Side-chain requirements of a nanobody interface with a hemerythrin-like protein

The starting design was a nanobody (VHH) modelled against a hemerythrin-like domain-containing protein from Methanomicrobiales. It sat across a helical surface of the target and a loop near the target's C-terminus, using its three complementarity-determining regions (CDRs) and part of its framework. All structures and effects on binding described here were computed, and none was measured at the bench.

Target sequence: MAQNVIDILKQEHEMVLSQLSELSSTGTSNREQKYTTMKENLIPHMIGEEQAVYPKLMDSGMKEMALESIEEHNAVKTLLSQLDSASTSEEDVWVAKITVIQENVQHHISEEEEHIFPEMQQKMSSSDLSSLGSSYEEAKKSAMPMAAR

Starting nanobody sequence: QVQLVESGGGLVQPGGSLRLSCAASGFNPSLYYIIWMGWFRQAPGQGLEAVAAIIDGGAFIYYADSVKGRFTISRDNSKNTLYLQMNSLRAEDTAVYYCAARGADYSDPINTKEYWGQGTLVTVSS

In silico complex, binder last:
Amino acid sequence: MAQNVIDILKQEHEMVLSQLSELSSTGTSNREQKYTTMKENLIPHMIGEEQAVYPKLMDSGMKEMALESIEEHNAVKTLLSQLDSASTSEEDVWVAKITVIQENVQHHISEEEEHIFPEMQQKMSSSDLSSLGSSYEEAKKSAMPMAAR
Amino acid sequence: QVQLVESGGGLVQPGGSLRLSCAASGFNPSLYYIIWMGWFRQAPGQGLEAVAAIIDGGAFIYYADSVKGRFTISRDNSKNTLYLQMNSLRAEDTAVYYCAARGADYSDPINTKEYWGQGTLVTVSS
Repeated sequence: MAQNVIDILKQEHEMVLSQLSELSSTGTSNREQKYTTMKENLIPHMIGEEQAVYPKLMDSGMKEMALESIEEHNAVKTLLSQLDSASTSEEDVWVAKITVIQENVQHHISEEEEHIFPEMQQKMSSSDLSSLGSSYEEAKKSAMPMAAR
Repeated sequence: QVQLVESGGGLVQPGGSLRLSCAASGFNPSLYYIIWMGWFRQAPGQGLEAVAAIIDGGAFIYYADSVKGRFTISRDNSKNTLYLQMNSLRAEDTAVYYCAARGADYSDPINTKEYWGQGTLVTVSS
């Protein structure tokens, strides 16, 4: 049952980038609902990385990469907050803002897939990566308060 | 030690308003961070329902479908206090309302803990 954390993260990266590509297109229907759905994927993904993955990087000699990734997350969160305050009726401004979010998310994903994940594979056993996958999934579940009680 | 203390519950007529407050104390922000803070409720004979929450410092704000447009969650960063403004109250909103938070020590971030207040009763009745 424990999936390799790198495989999980790559799958989620593809989903979020696809959602952002749709949101940045002109004429997108149900833009507000689609934006909410994208955040429901992106926010738990970032929290799971911050809670389960990045601390392990710091313990494995990848502290600088982990700290940089946290700051990239903070930049994305700031942009999301600004977009949440913007009117969807000003479509050109809204699309410009989501496009910048898309660019920042793409940059962050590229850094992870090109630099962080290869380093993780070099420094962590297959068993470690599977265990981290389980920790990541648990962290995502705990990040969402609406889970059944 | 972390404490959450609710206030603002009471008896109100249908269509009325109440504002709940939740004061959080015992967090050292240099050592501890909050993943989410939110409001839950339990009506008589019902399970616990998440009503509204501020997740990841406000990056995502959740509302249950039953309260959207009527309830507003907010946070005063300077006082570490969470609020729930409840407007257009209905009998179905009658419940014990709980403030809750989930957080972790920066040194052990995957060991998260949930903290719960004692609850405050909201009764919506003629």

Residues are numbered sequentially along each chain, without an antibody numbering scheme. The binder's W36, F40, A53 and I55 gathered around P145 in the target loop, while its A50 and Y62 lay against target M146. Binder F60 reached from this loop to the helix bearing target E40 and I43. Binder Y33 formed a hydrogen bond with target Q51, and salt bridges joined binder D56 to target K77 and binder E114 to target R149. Each trial altered the current lead, initially this design, and was judged against it.

The first trial, D56->V in CDR2, was predicted to weaken binding. The aspartate had rested against target I47 and paired with the positive charge of K77, whereas the valine variant could not be placed on the target with confidence. Valine is nonpolar and cannot form a salt bridge, which may account for the result.

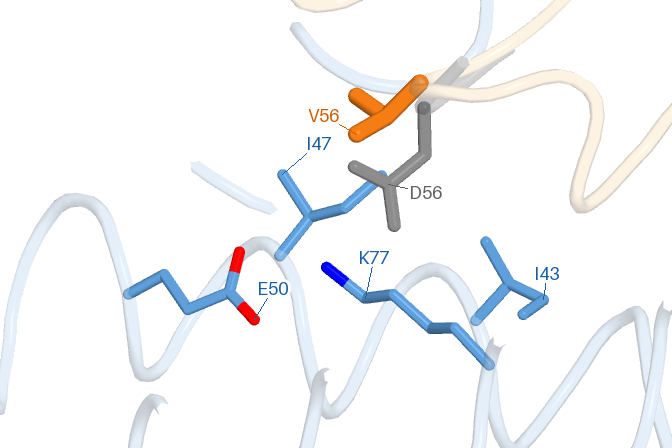
D56->V near target I43, I47, E50 and K77, with the variant laid onto the earlier pose, the old side chain gray, the new one orange and target residues blue. In every panel, a dashed line is a polar contact in that particular model; the text counts only contacts that most of the models share.

Trial 2 combined F60->E in CDR2 with P109->V in CDR3, and the predicted effect was negative. F60 had lain against target E40, I43 and M144, while P109 only grazed target E50, Q51 and P55. No reliable arrangement emerged for the variant. Replacing an aromatic ring with a carboxylate near the acidic E40 was a plausible liability, although the trial did not separate the two substitutions.

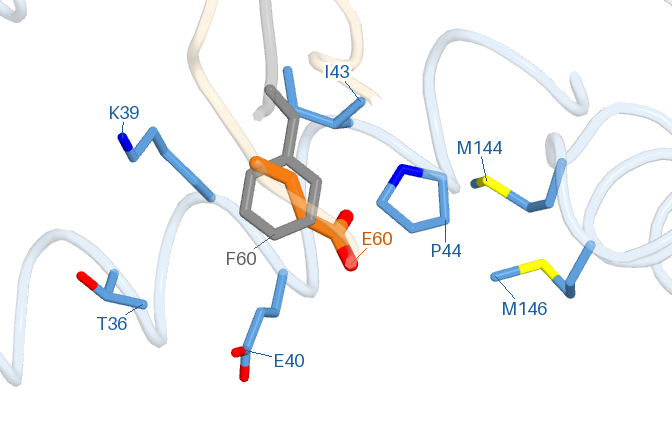
F60->E among target residues including K39, E40, I43 and M144.

In trial 3, W36->V in CDR1 was computed to be unfavorable. The tryptophan had covered target A143 and P145, and with valine the position of the nanobody became uncertain. A broad indole ring suits the small nonpolar surfaces of alanine and proline, and valine probably could not span them.

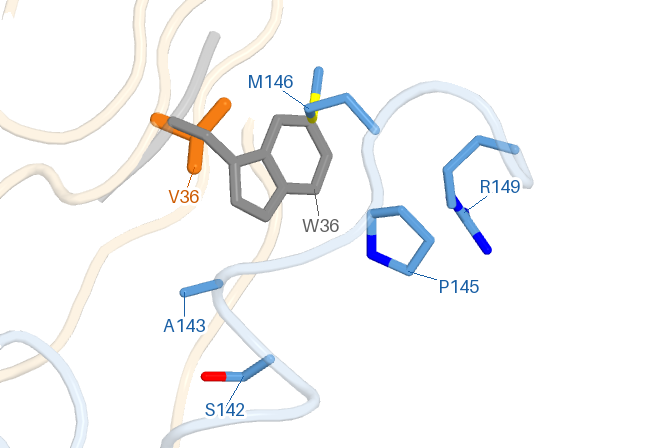
W36->V beside target S142, A143, P145, M146 and R149.

Trial 4 made the single CDR2 substitution F60->N, which was predicted to diminish binding. The complex was too uncertain to show what replaced the contacts with target E40, I43 and M144. Because asparagine is neutral, charge repulsion could not explain both variants at this position, and loss of the large hydrophobic ring was the simpler common explanation.

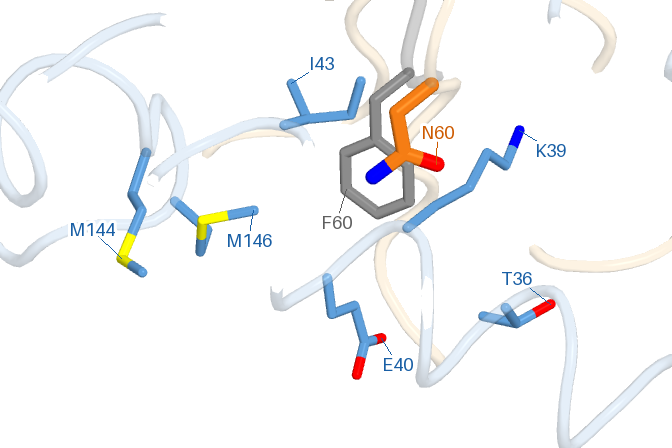
F60->N with target T36, K39, E40, I43, M144 and M146.

For R102->Q in CDR3, tested in trial 5, the predicted effect was negative. Arginine had leaned against target S142, near the end of a helix, and the glutamine variant had no dependable placement. Glutamine remains polar but is shorter and uncharged, so either reach or charge might have mattered.

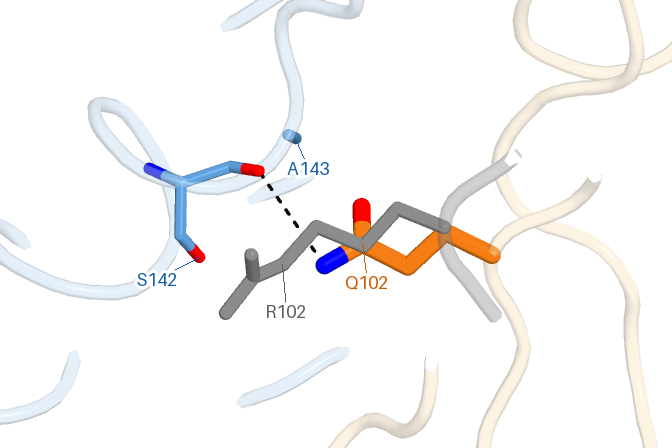
R102->Q next to target S142 and A143.

Trial 6 paired W36->L in CDR1 with T112->D in CDR3 and was predicted to weaken binding. W36 had covered target A143 and P145, while T112 only brushed target Q51, and the new contacts could not be established. The result was consistent with a need for an aromatic surface at position 36, but the added aspartate may also have contributed.

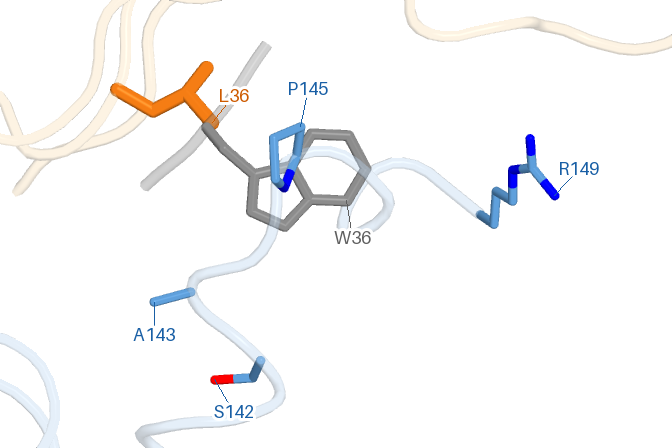
W36->L alongside target S142, A143, P145 and R149.

The CDR3 substitution P109->E, in trial 7, left predicted binding essentially unchanged. Proline had made only glancing contact with target E50, Q51 and P55, and glutamate found no consistent partner. Binder I35 also lost its contact with target I47. Position 109 thus appeared peripheral in this design, which suggested that F60->E had been the greater burden in trial 2. The substitution was not retained.

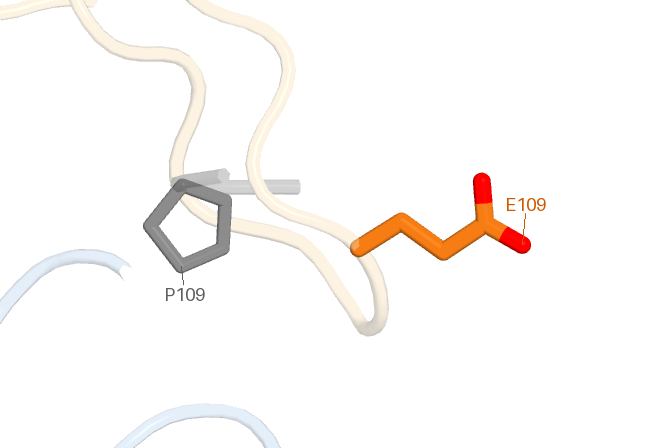
P109->E, with the old binder laid onto the new pose and no target residue near enough to draw.

Trial 8 introduced R102->K in CDR3, a substitution computed to be unfavorable. The arginine had met target S142, but the lysine variant yielded no trustworthy complex. Since lysine preserves the positive charge, charge alone seemed insufficient at this position.

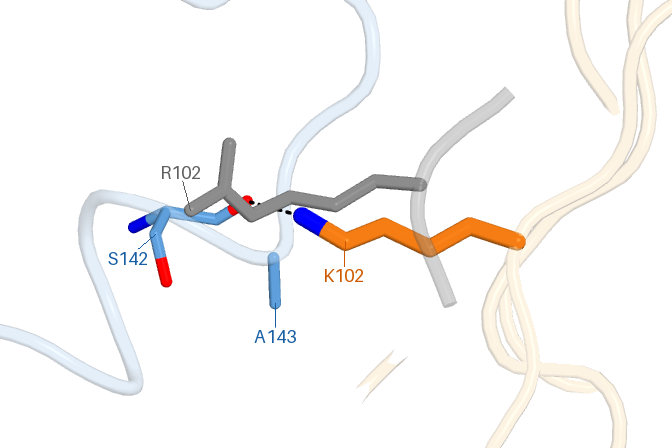
R102->K beside target S142 and A143.

In trial 9, E114->Y in CDR3 was predicted to diminish binding. Glutamate had formed a salt bridge with R149, the target's terminal residue, and with tyrosine the binding geometry was poorly defined. An aromatic ring can stack against arginine, but here it apparently did not make up for the lost negative charge.

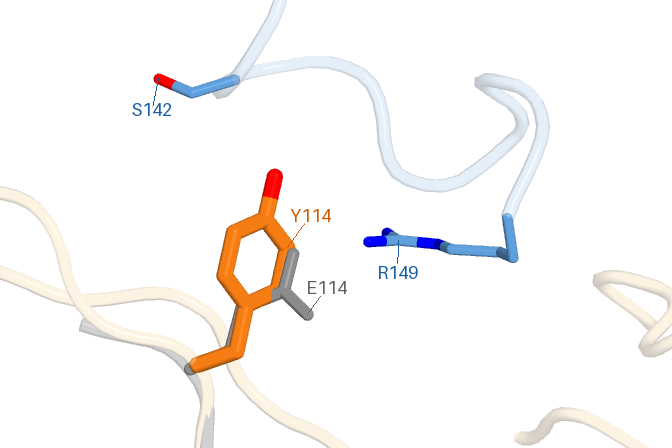
E114->Y near target S142 and R149, with the variant laid onto the earlier pose.

Trial 10 shortened a CDR2 side chain through I55->V, with a negative predicted effect. Isoleucine had fitted against target M144 and P145, whereas the valine variant could not be positioned reliably. The two residues differ by a single methylene group, so the result suggested a close fit against the target loop, with little tolerance for lost volume.

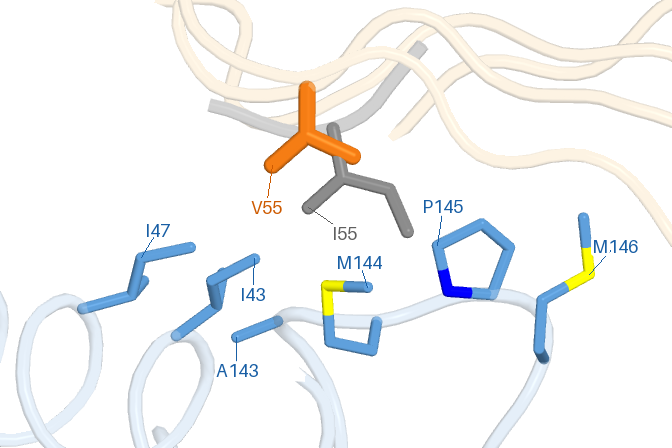
I55->V among target residues including I43, I47, M144 and P145.

R102->T, the CDR3 substitution of trial 11, was predicted to weaken binding. The contact with target S142 gave way to an uncertain complex. Taken together, glutamine, lysine and threonine pointed to a need for the length or flat guanidinium group of arginine, although its modest contact with S142 did not fully explain such sensitivity.

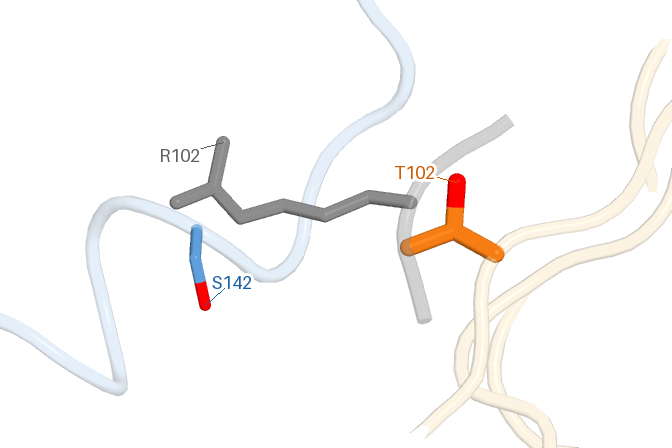
R102->T next to target S142.

Trial 12 tested T112->L in CDR3, which was computed to be unfavorable. Threonine had only skimmed target Q51, yet the leucine variant lacked a well-defined position on the target. The contacts did not explain this, and an effect on the shape of CDR3 was one possibility. The starting design remained the current lead.

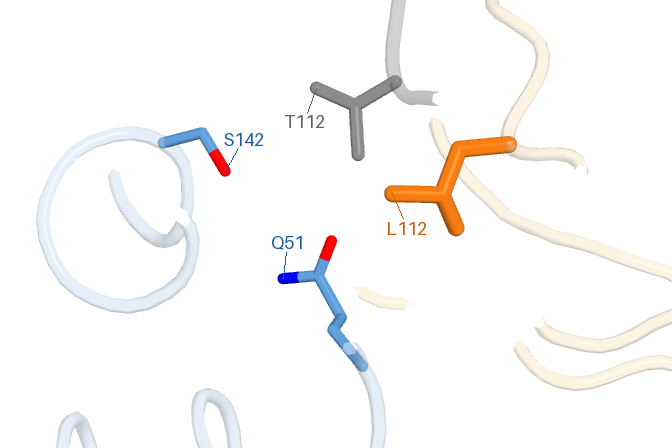
T112->L with target Q51 and S142.

Trial 13 combined I35->L in CDR1 with A59->S in CDR2 and was predicted to strengthen binding greatly. Isoleucine had lain against target I47 and A143, whereas leucine met target Q51. Alanine had rested on target I43, and serine made only light contact with I43, K77 and D84. Elsewhere, binder F60 gained contact with target K39, and binder D56 lost its close packing against target K77.

The different branching of leucine may have let the nanobody settle more comfortably on the helices, or the serine hydroxyl may have suited its partly charged surroundings. Neither substitution was tested alone, so the gain could not be assigned to either. Both were carried forward in the current lead.

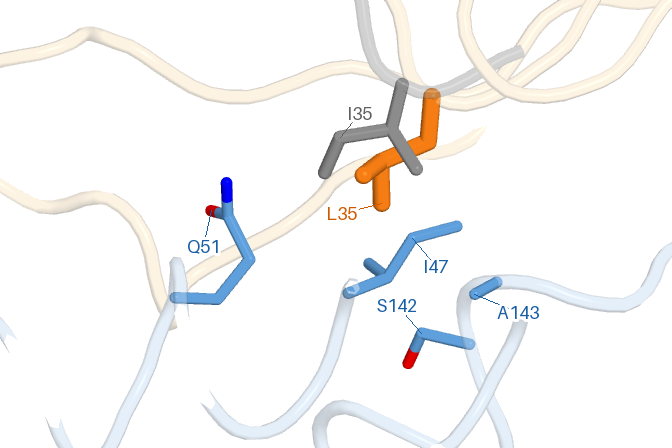
I35->L beside target I47, Q51, S142 and A143.

In trial 14, D105->S in CDR3 had a positive predicted effect. Neither residue held a consistent contact with the target, so the benefit was presumably indirect, perhaps through the conformation or charge of the loop. Binder F60 gained contact with target M146 and binder P109 settled against target Q51, although binder R102 also came close to the like charge of target R149. This variant became the current lead.

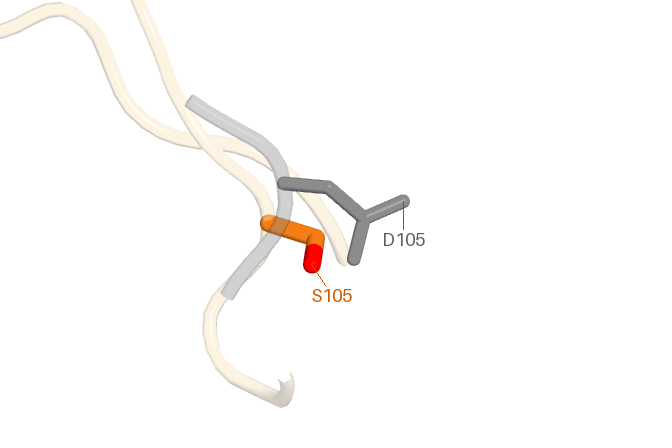
D105->S, with no target residue close enough to be drawn.

Trial 15 made the CDR3 substitution I110->L, which was predicted to boost binding. In the current lead, isoleucine had lain against target A52 and S135. Leucine kept A52 and exchanged S135 for Q51, and binder R102 was no longer close to target R149. A better fit on the helix and relief of that repulsion were both plausible contributions. The substitution was added to the current lead.

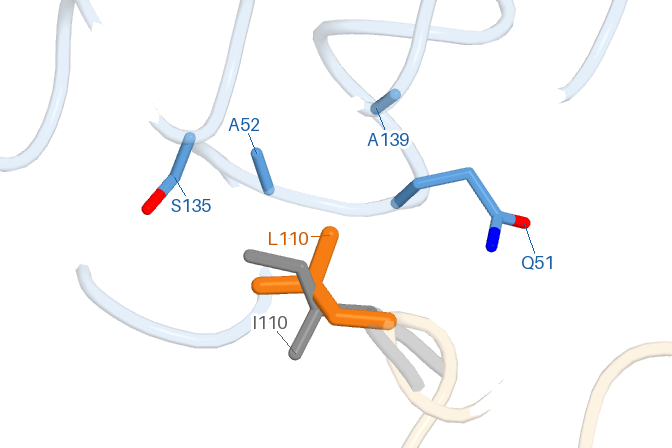
I110->L among target Q51, A52, S135 and A139.

In trial 16, Y62->L in CDR2 was computed to be unfavorable. Tyrosine had rested against target M146, whereas leucine only grazed target E40 and M144. Binder W36 gained contact with target M144, but binder F40 lost its contact with target R149. Aromatic rings often associate well with methionine, and losing this pairing probably contributed to the decline. Tyrosine was kept.

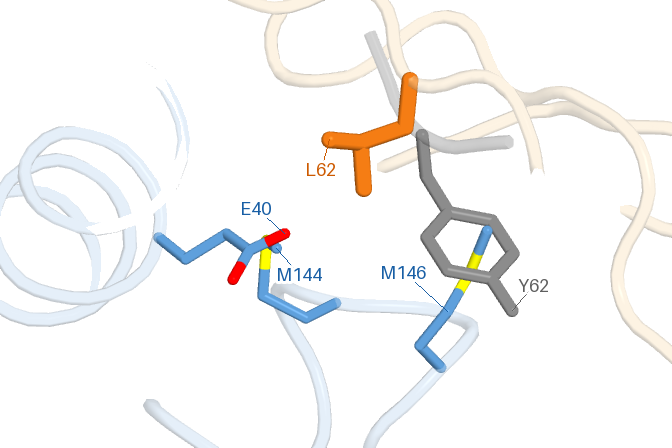
Y62->L near target E40, M144 and M146.

The best design overall was therefore that of trial 15, carrying I35->L, A59->S, D105->S and I110->L. It was predicted to bind far better than the starting design, and its interface was modelled with confidence.

Final nanobody sequence: QVQLVESGGGLVQPGGSLRLSCAASGFNPSLYYILWMGWFRQAPGQGLEAVAAIIDGGSFIYYADSVKGRFTISRDNSKNTLYLQMNSLRAEDTAVYYCAARGASYSDPLNTKEYWGQGTLVTVSS

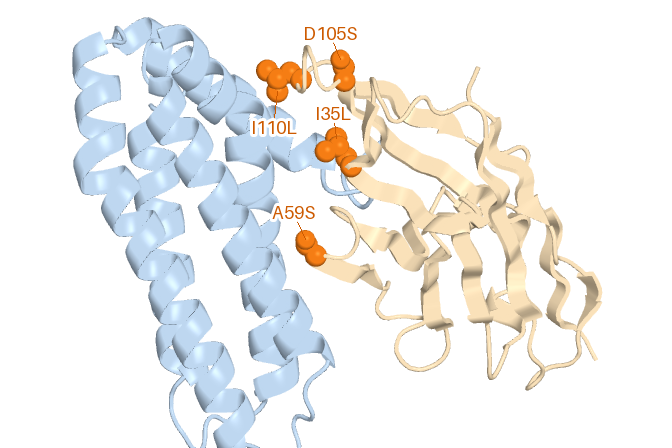
The whole final complex, with the target pale blue, the binder pale orange and side chains that differ from the start shown as orange spheres.

The predictions favored a binder that surrounded the target segment from A143 to M146 with large hydrophobic side chains. In the final design, binder W36 covered A143 and P145 and formed a hydrogen bond to the backbone of target S142. Binder I55 fitted against M144 and P145, Y62 met M146, and F60 linked both methionines to target T36, K39, E40 and I43. Around this core, the predictions favored acidic residues at binder positions 56 and 114, forming salt bridges with target K77 and R149, and arginine at 102 beside target S142.

A second patch centered on target Q51, which formed hydrogen bonds with binder Y33 and the backbone of P109 and lay against leucines at 35 and 110. Leucine was favored at 110 in its own right, and at 35 in combination with serine at 59, while serine was preferred to aspartate at 105, away from direct contact. The changes to avoid, on this computed evidence, were smaller or nonaromatic replacements at binder positions 36, 60 and 62, a shorter side chain at 55, loss of either salt bridge, leucine at 112, and replacement of R102, even by lysine.